Designing an antibody Fv against ribosomal protein bS6

The target is small ribosomal subunit protein bS6 from Nitratiruptor sp.

Target sequence: MRHYETLFVLKPTLTDEESKAKFEFIKEVIQNNGGEIVATEDLGVRKLAYPIQKFERGHYYIIYFTAPSHTVLELERIYRITEDVIRFLTIKYETKKDISAWEKMVERAKKLSGQTNSEAKEEANENV

Starting heavy chain (HC) and light chain (LC), each numbered sequentially: VH: EVQLVESGGGLVQPGGSLRLSCAASGFTFSDFSMNWVRQAPGKGLEWVGEIFSKANGYTTHYAESVKGRFTISRDDSKNSLYLQMNSLKTEDTAVYYCARLSYKSGPGASPDERPAPWGQGTTVTVSS VL: DIVMTQTPLSLSVTPGQPASISCKSSQSFSPALALLHLNWVLQKPGQSPQRLIYELTKRDSGVPDRFSGSGSGTDFTLKISRVEAEDVGVYYCMQGFDLTTFGQGTKLEIK

In silico complex, binder last:
């Protein structure tokens, strides 16, 4: 099991419901192929560094997961055939330092998510 | 050759108005968002704002320091970018650059799409 | 707004020696976001700014391989392995993810 971050960008023309459905579909691909979702981020509609299919914005999602390496092969195959996914990037965290950084990103993502939002706010307030 | 050429700078009194122009050539101007960036004398670069392509609704965004006073527009038929500056302050004194900060990368990008060109700048001086 | 904070603001380097410029962001960038949106810009004396590094690590056309970019989270670095006289100028980090913002600049001079 290795530590991954995957970022993908959906067409900005999708409705919130369509975007959510596509996001859930991508999570299922990871889970059905031996992966475990650890944290997610919905970054909303943001600027692209360059136009893709003339879009200058896209809906960004990040998924932090652990998986065997074959999971990423299937994930990226699915990305390539999914029309609404206009960009993707998957990063493997390998060294002890990398995994420590990954854990920090996971912790930040959990504090921003709706499921642990109240616990994360209370912890942050105690530390201030 | 990709070129951006600013014009319209000059001396103006506080509270006055000025309109800057930027002529673009050597690339498909209508495909790209465009930016204004300024540099006060002896200071660093400050992003002023952007305007997206027609395909992205000509959406504009501004730095807080100029919001409500400056308006960015473009005329794709003339390959021209504009900055209308109203209610000018002495703090607005700067060299104003026209820039294409968006680009295309990868093997499908043509030579005119890969660079992120800047113009030579036009000087605006706001003083009584 | 994402604030980009550079250190040092001025750097004087003997020719042939390495240089390192730090940029810290007010918001954390995952490695994926940094690879998409983190750039470095150089302004040589008397010239307009020009892109130096884009997508965190990629050198623009004509930029020598002695320049390299790296980083993630809040910490980003531009390195010059062997400084040459032509490297004089002001270096800016820039992010393009949430609006566009520049660092304050780092002036590089030759000793």
């Amino acid at each position: 099991m290795r530590h991954y971050e995957t970022l993908f960008v959906l067409k900005p023309t999708l409705t919130d419901e369509e975007s959510k459905a596509k996001f859930e579909f991508i999570k299922e691909v990871i889970q059905n192929n031996g992966g475990e979702i650890v944290a997610t981020e919905d970054l909303g509609v943001r600027k692209l560094a360059y136009p893709i299919q003339k879009f200058e914005r896209g809906h960004y999602y990040i998924i932090y997961f652990t998986a065997p390496s074959h999971t990423v092969l299937e994930l990226e195959r699915i990305y390539r055939i999914t029309e609404d996914v206009i960009r993707f990037l998957t990063i493997k965290y390998e060294t002890k330092k990398d995994i420590s950084a990954w854990e920090k990103m996971v912790e930040r993502a959990k504090k921003l998510s709706g499921q642990t939002n109240s616990e994360a706010k209370e912890e942050a307030n105690e530390n201030v | 050759e990709v070129q951006l050429v600013e014009s319209g700078g000059g001396l103006v009194q506080p509270g006055g108005s000025l309109r800057l122009s930027c002529a673009a050539s050597g690339f498909t101007f209508s495909d790209f968002s465009m930016n204004w960036v300024r540099q006060a004398p002896g200071k660093g670069l400050e992003w002023v704002g952007e305007i997206f392509s027609k395909a992205n609704g000509y959406t504009t965004h501004y730095a807080e320091s100029v919001k409500g006073r400056f308006t960015i527009s473009r005329d794709d038929s003339k390959n021209s970018l504009y900055l209308q500056m109203n209610s000018l302050k002495t703090e607005d004194t700067a060299v104003y650059y026209c820039a294409r900060l968006s680009y295309k990368s990868g093997p499908g990008a043509s030579p005119d799409e890969r660079p992120a060109p800047w113009g030579q700048g036009t000087t605006v001086t706001v003083s009584s | 707004d994402i604030v980009m904070t550079q250190t040092p603001l001025s750097l004087s380097v003997t020719p042939g020696q390495p240089a390192s410029i730090s940029c810290k962001s007010s918001q954390s960038f995952s490695p994926a976001l940094a690879l998409l949106h983190l750039n470095w810009v150089l302004q040589k004396p008397g010239q307009s700014p020009q892109r130096l590094i884009y997508e965190l690590t990629k050198r623009d056309s004509g930029v020598p391989d002695r320049f390299s970019g790296s980083g993630s989270g809040t910490d980003f670095t531009l390195k010059i392995s062997r400084v040459e006289a032509e490297d004089v100028g002001v270096y800016y980090c820039m992010q393009g993810f949430d609006l566009t913002t520049f660092g304050q600049g780092t002036k590089l001079e030759i000793k």

All structures and effects on binding here are a prediction model's presumably reasonable guesses, not measurements.

1. HC Ser105 grazes target Tyr50, while LC His37 lies against target Leu48 and Ala49 and hydrogen-bonds to Tyr60. What happens with HC Ser105 to Asp plus LC His37 to Phe? Result: The mutant ranks better than the start and becomes the reference, the design that later edits build on. Asp105 has no steady partner, but Phe37 touches target Lys47, Leu48, Ala49 and Tyr60. A nonpolar ring may suit this patch, though the paired edits leave the credit open.

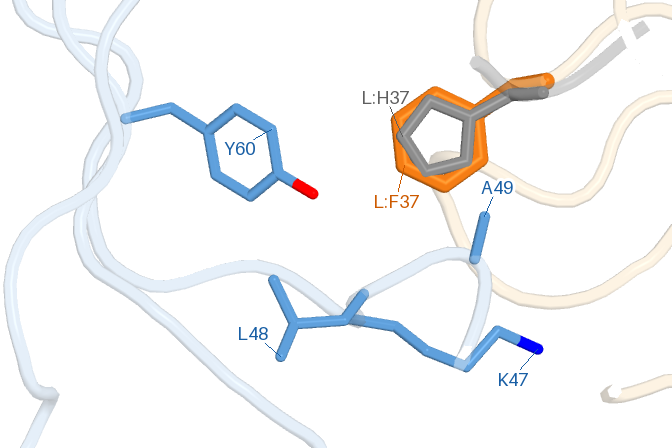
LC His37 (gray) to Phe (orange), with target Lys47, Leu48, Ala49 and Tyr60 (blue). Only one of the repeated predictions is pictured each time, with dashes for its possible hydrogen bonds; a bond that most other predictions lack is treated as absent in the text.

2. HC Asn56 hydrogen-bonds to target Lys54 and Glu56 and touches Phe55, and LC Phe37 covers the patch around target Tyr60. How does HC Asn56 to Ser fare alongside LC Phe37 to His? Result: The pair ranks worse and is dropped. Ser56 reaches only target Glu56, and His37 regains its hydrogen bond but loses target Lys47. Either loss of contact could be responsible.

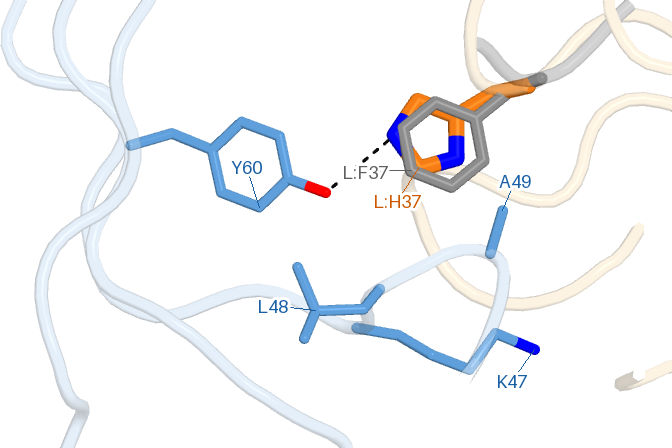
LC Phe37 to His, with target Lys47, Leu48, Ala49 and Tyr60.

3. HC Ser53, in CDR-H2, hydrogen-bonds to target Glu56 through both backbone and side chain. What does HC Ser53 to Tyr do? Result: It comes out far behind the reference in the prediction. Tyr53 still bonds to Glu56, but HC Phe52 loses target Arg57, HC Asn56 loses its bonds to the target backbone, and contacts appear with the target's tail. The large ring probably shifts how the loop sits.

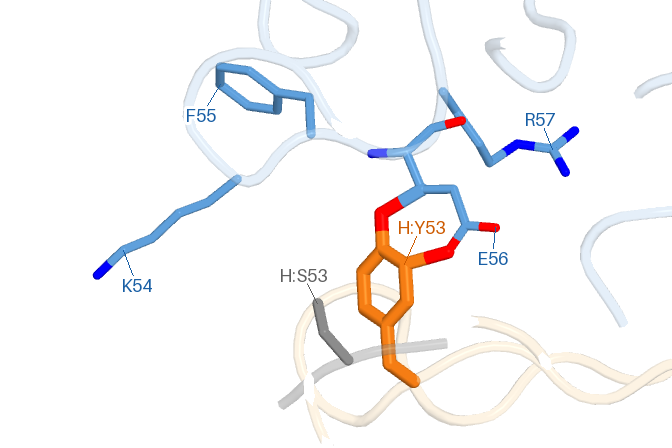
HC Ser53 to Tyr, with target Lys54, Phe55, Glu56 and Arg57.

4. LC Phe37 rests against target Lys47, Leu48, Ala49 and Tyr60. What if LC Phe37 to His is the only edit? Result: It is predicted to weaken binding, so Phe stays. His again bonds to Tyr60 and leaves Lys47. With the edit isolated, nonpolar coverage appears to be worth more here than that hydrogen bond.

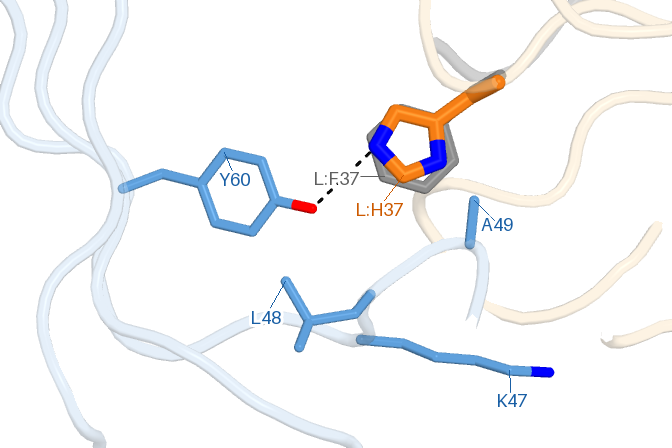
LC Phe37 to His, beside target Lys47, Leu48, Ala49 and Tyr60.

5. LC Ala32, in CDR-L1, nestles against Leu7 and Leu89 on the target's strands. How does LC Ala32 to Gly compare? Result: This mutant ranks worse and is set aside. Gly32 makes a backbone hydrogen bond to target Glu5 but touches neither leucine. The methyl group likely fills a small hydrophobic space, and glycine may also loosen the loop.

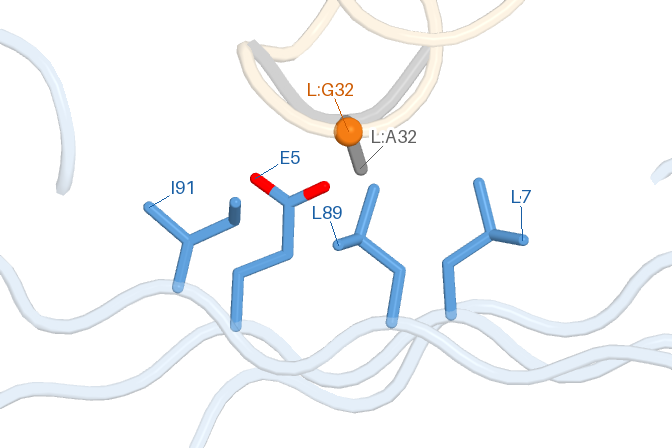
LC Ala32 to Gly, with target Glu5, Leu7, Leu89 and Ile91.

6. HC Ser33 hydrogen-bonds to target Glu56, and LC Leu35 leans on target Leu89. What follows from HC Ser33 to Arg with LC Leu35 to Asn? Result: The ranking hardly moves, and the reference stands. Arg33 forms a salt bridge with target Glu56 and bonds to the Leu48 backbone, but approaches the like charge of Lys47. Asn35 only skims target Leu89 and Ile91. Gains and losses may cancel.

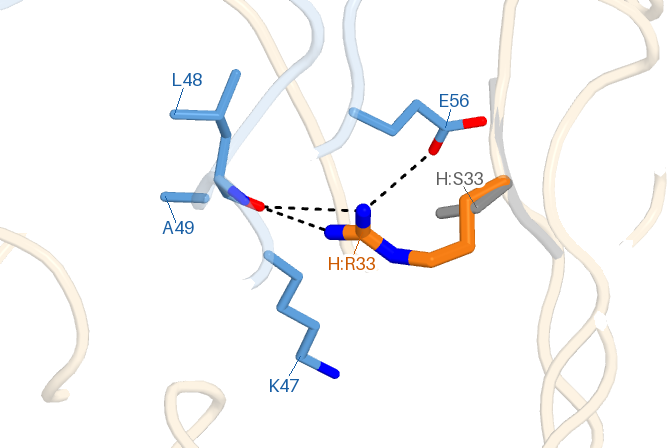
HC Ser33 to Arg, with target Lys47, Leu48, Ala49 and Glu56.

7. LC Leu33 sits among the target's strand residues Leu7, Leu43 and Ile62. What is the effect of LC Leu33 to Phe? Result: The mutant ranks far worse and is discarded. The prediction cannot place the binder reliably, so there are no new contacts to interpret. Perhaps the rigid, larger ring does not fit where leucine does.

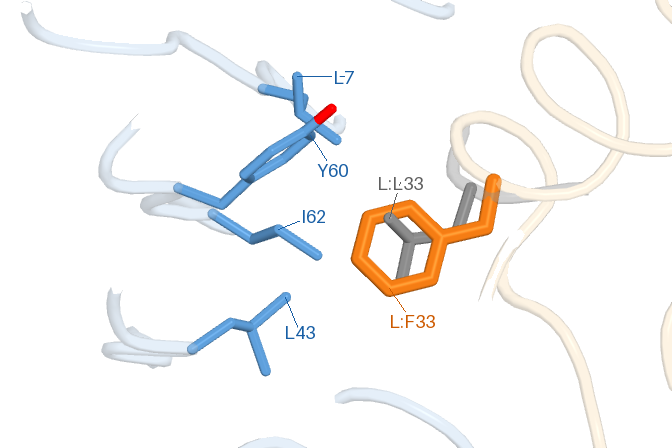
LC Leu33 to Phe, with target Leu7, Leu43, Tyr60 and Ile62.

8. HC Ser33 bonds to target Glu56, and LC Phe37 spans target Lys47 to Ala49 and Tyr60. Where does HC Ser33 to Thr with LC Phe37 to His land? Result: It comes out far behind in the prediction, and neither edit is kept. Thr33 retains the Glu56 bonds, His37 meets only Ala49 and Tyr60, and LC Ala32 and Leu33 lose some hydrophobic contact. Since His37 alone costs less, threonine's branching may add a penalty, at least in this combination.

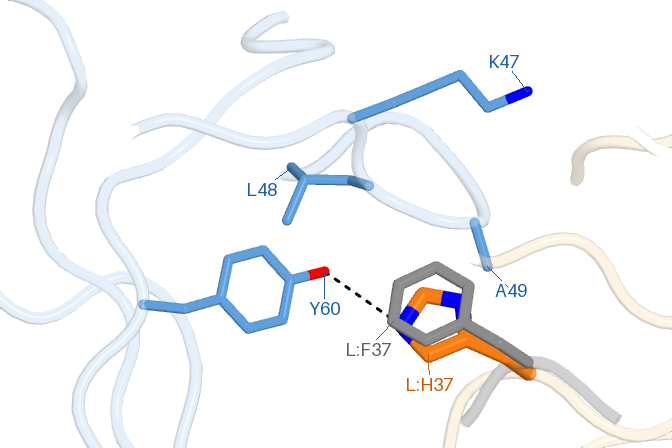
LC Phe37 to His, near target Lys47, Leu48, Ala49 and Tyr60.

9. LC Gly96, in CDR-L3, scarcely reaches target Lys47. What comes of LC Gly96 to Tyr? Result: It ranks about level with the reference and is not adopted. The ring lies against target Lys47 and Ala49, so there seems to be room, but the added contact brings no clear benefit.

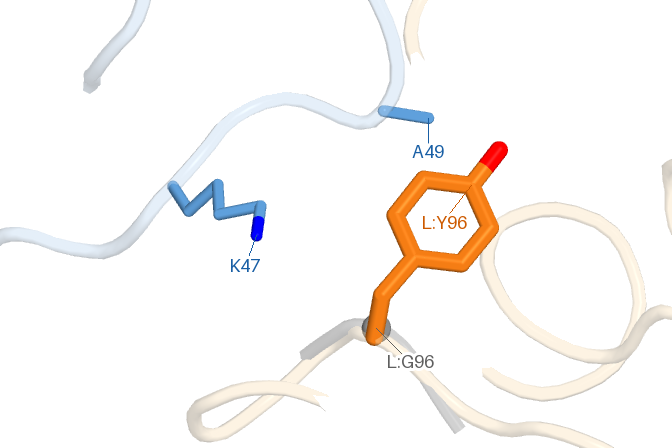
LC Gly96 to Tyr, with target Lys47 and Ala49.

10. HC Asp105, in CDR-H3, has no lasting contact with the target. How does HC Asp105 to Pro fare? Result: It is predicted to strengthen binding and becomes the reference. Pro105 and HC Lys104 now meet target Tyr50, replacing HC Tyr103. Proline plausibly offers the aromatic ring a nonpolar surface while stiffening the loop.

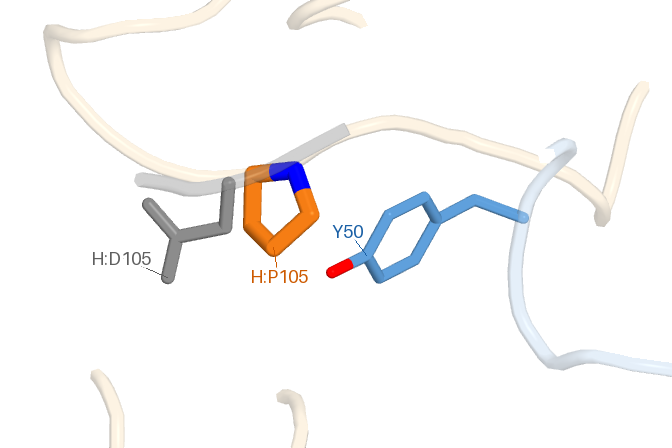
HC Asp105 to Pro, with target Tyr50.

11. LC Pro31, in CDR-L1, touches target Tyr93. What does LC Pro31 to Ile bring? Result: The mutant comes out ahead in the prediction and is the new reference. Ile31 contacts both target Ile91 and Tyr93 and makes a backbone hydrogen bond to Tyr93. The gain may reflect greater hydrophobic reach and a backbone NH, which proline lacks.

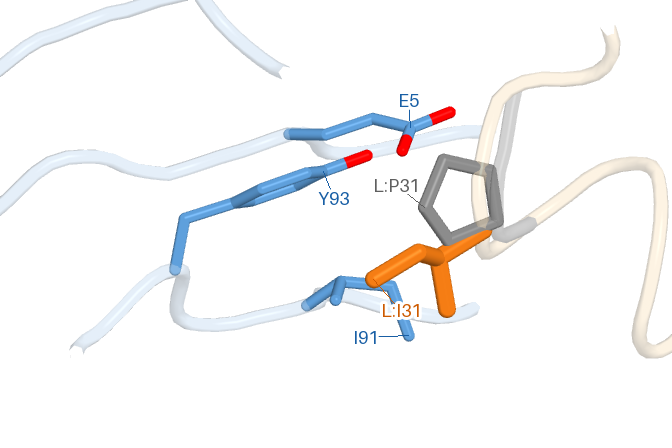
LC Pro31 to Ile, with target Glu5, Ile91 and Tyr93.

12. HC Ser102 brushes the target loop at Ala49, Tyr50 and Pro51. What about HC Ser102 to Phe? Result: Predicted binding is essentially unchanged, so Ser stays. Phe102 settles against target Ala49, while HC Phe32 loses target Pro51 and HC Pro105 loses target Tyr50. Contacts seem merely to be redistributed.

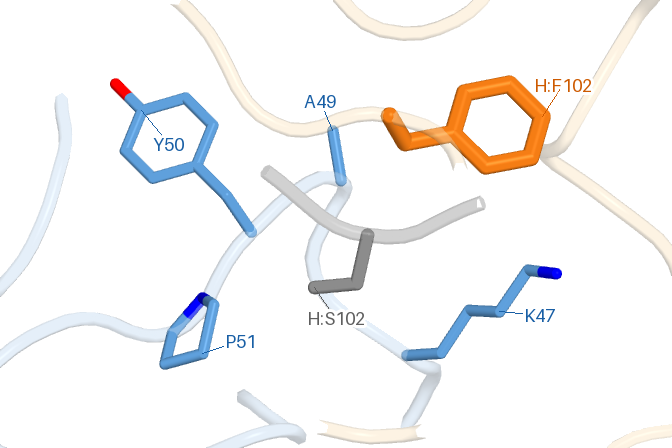
HC Ser102 to Phe, with target Lys47, Ala49, Tyr50 and Pro51.

13. HC Ser53 still hydrogen-bonds to target Glu56. How does HC Ser53 to Tyr do in the current reference? Result: It ranks worse and is left out. Tyr53 bonds to the target Lys54 backbone but lacks serine's side-chain bond to Glu56, and HC Asn56 again loses its bonds to the target backbone. Crowding remains a likely cause.

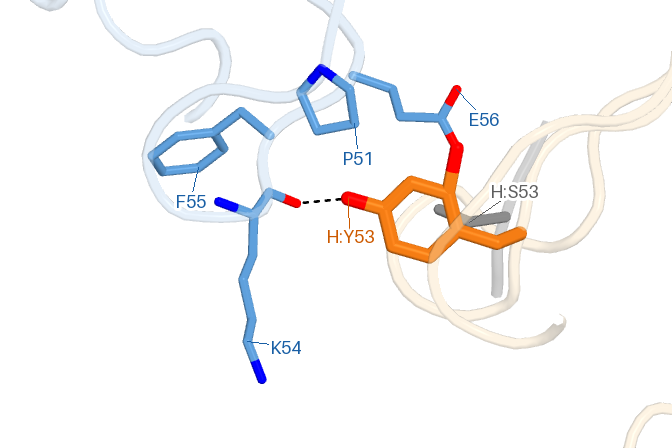
HC Ser53 to Tyr, with target Pro51, Lys54, Phe55 and Glu56.

14. HC Asn56 bonds to the backbone of target Lys54 and Glu56, and to the Glu56 side chain. What happens with HC Asn56 to Met? Result: The two designs rank about the same, and Asn is retained. Met56 gives up those bonds and lies along target Phe55 and Glu56, while HC Thr59 engages target Arg57. These contacts may compensate.

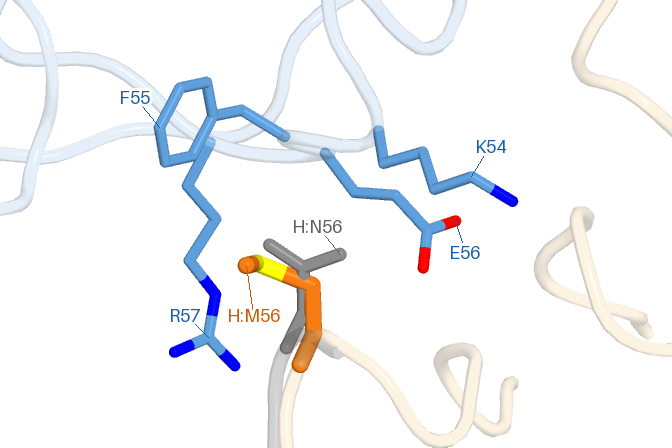
HC Asn56 to Met, with target Lys54, Phe55, Glu56 and Arg57.

The best design is mutant 11, which ranks far better than the start and has a confidently predicted interface. Its net edits are HC Ser105 to Pro, LC Pro31 to Ile and LC His37 to Phe.

Final sequence: VH: EVQLVESGGGLVQPGGSLRLSCAASGFTFSDFSMNWVRQAPGKGLEWVGEIFSKANGYTTHYAESVKGRFTISRDDSKNSLYLQMNSLKTEDTAVYYCARLSYKPGPGASPDERPAPWGQGTTVTVSS VL: DIVMTQTPLSLSVTPGQPASISCKSSQSFSIALALLFLNWVLQKPGQSPQRLIYELTKRDSGVPDRFSGSGSGTDFTLKISRVEAEDVGVYYCMQGFDLTTFGQGTKLEIK

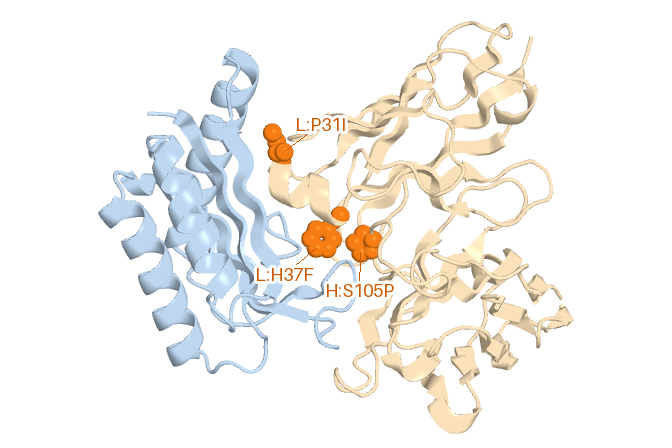
The final complex, with the target pale blue, the binder pale orange and side chains that differ from the start as orange spheres.

Against bS6, the predictions favor a closely fitted, hydrophobic CDR-L1: LC Ile31 at target Ile91 and Tyr93, LC Ala32 and Leu33 on the cluster around target Leu7, and LC Phe37 at target Ala49 and Tyr60. Along the target's loop, they favor HC Pro105 against Tyr50 and the small, polar HC Ser33 and Ser53 at Glu56. The salt bridge from HC Glu50 to target Lys47 persists but is untested.

Larger side chains are tolerated without clear gain at HC 56, HC 102 and LC 96. The predictions disfavor Tyr at HC 53, Phe at LC 33, Gly at LC 32 and His at LC 37, the last especially alongside Thr at HC 33.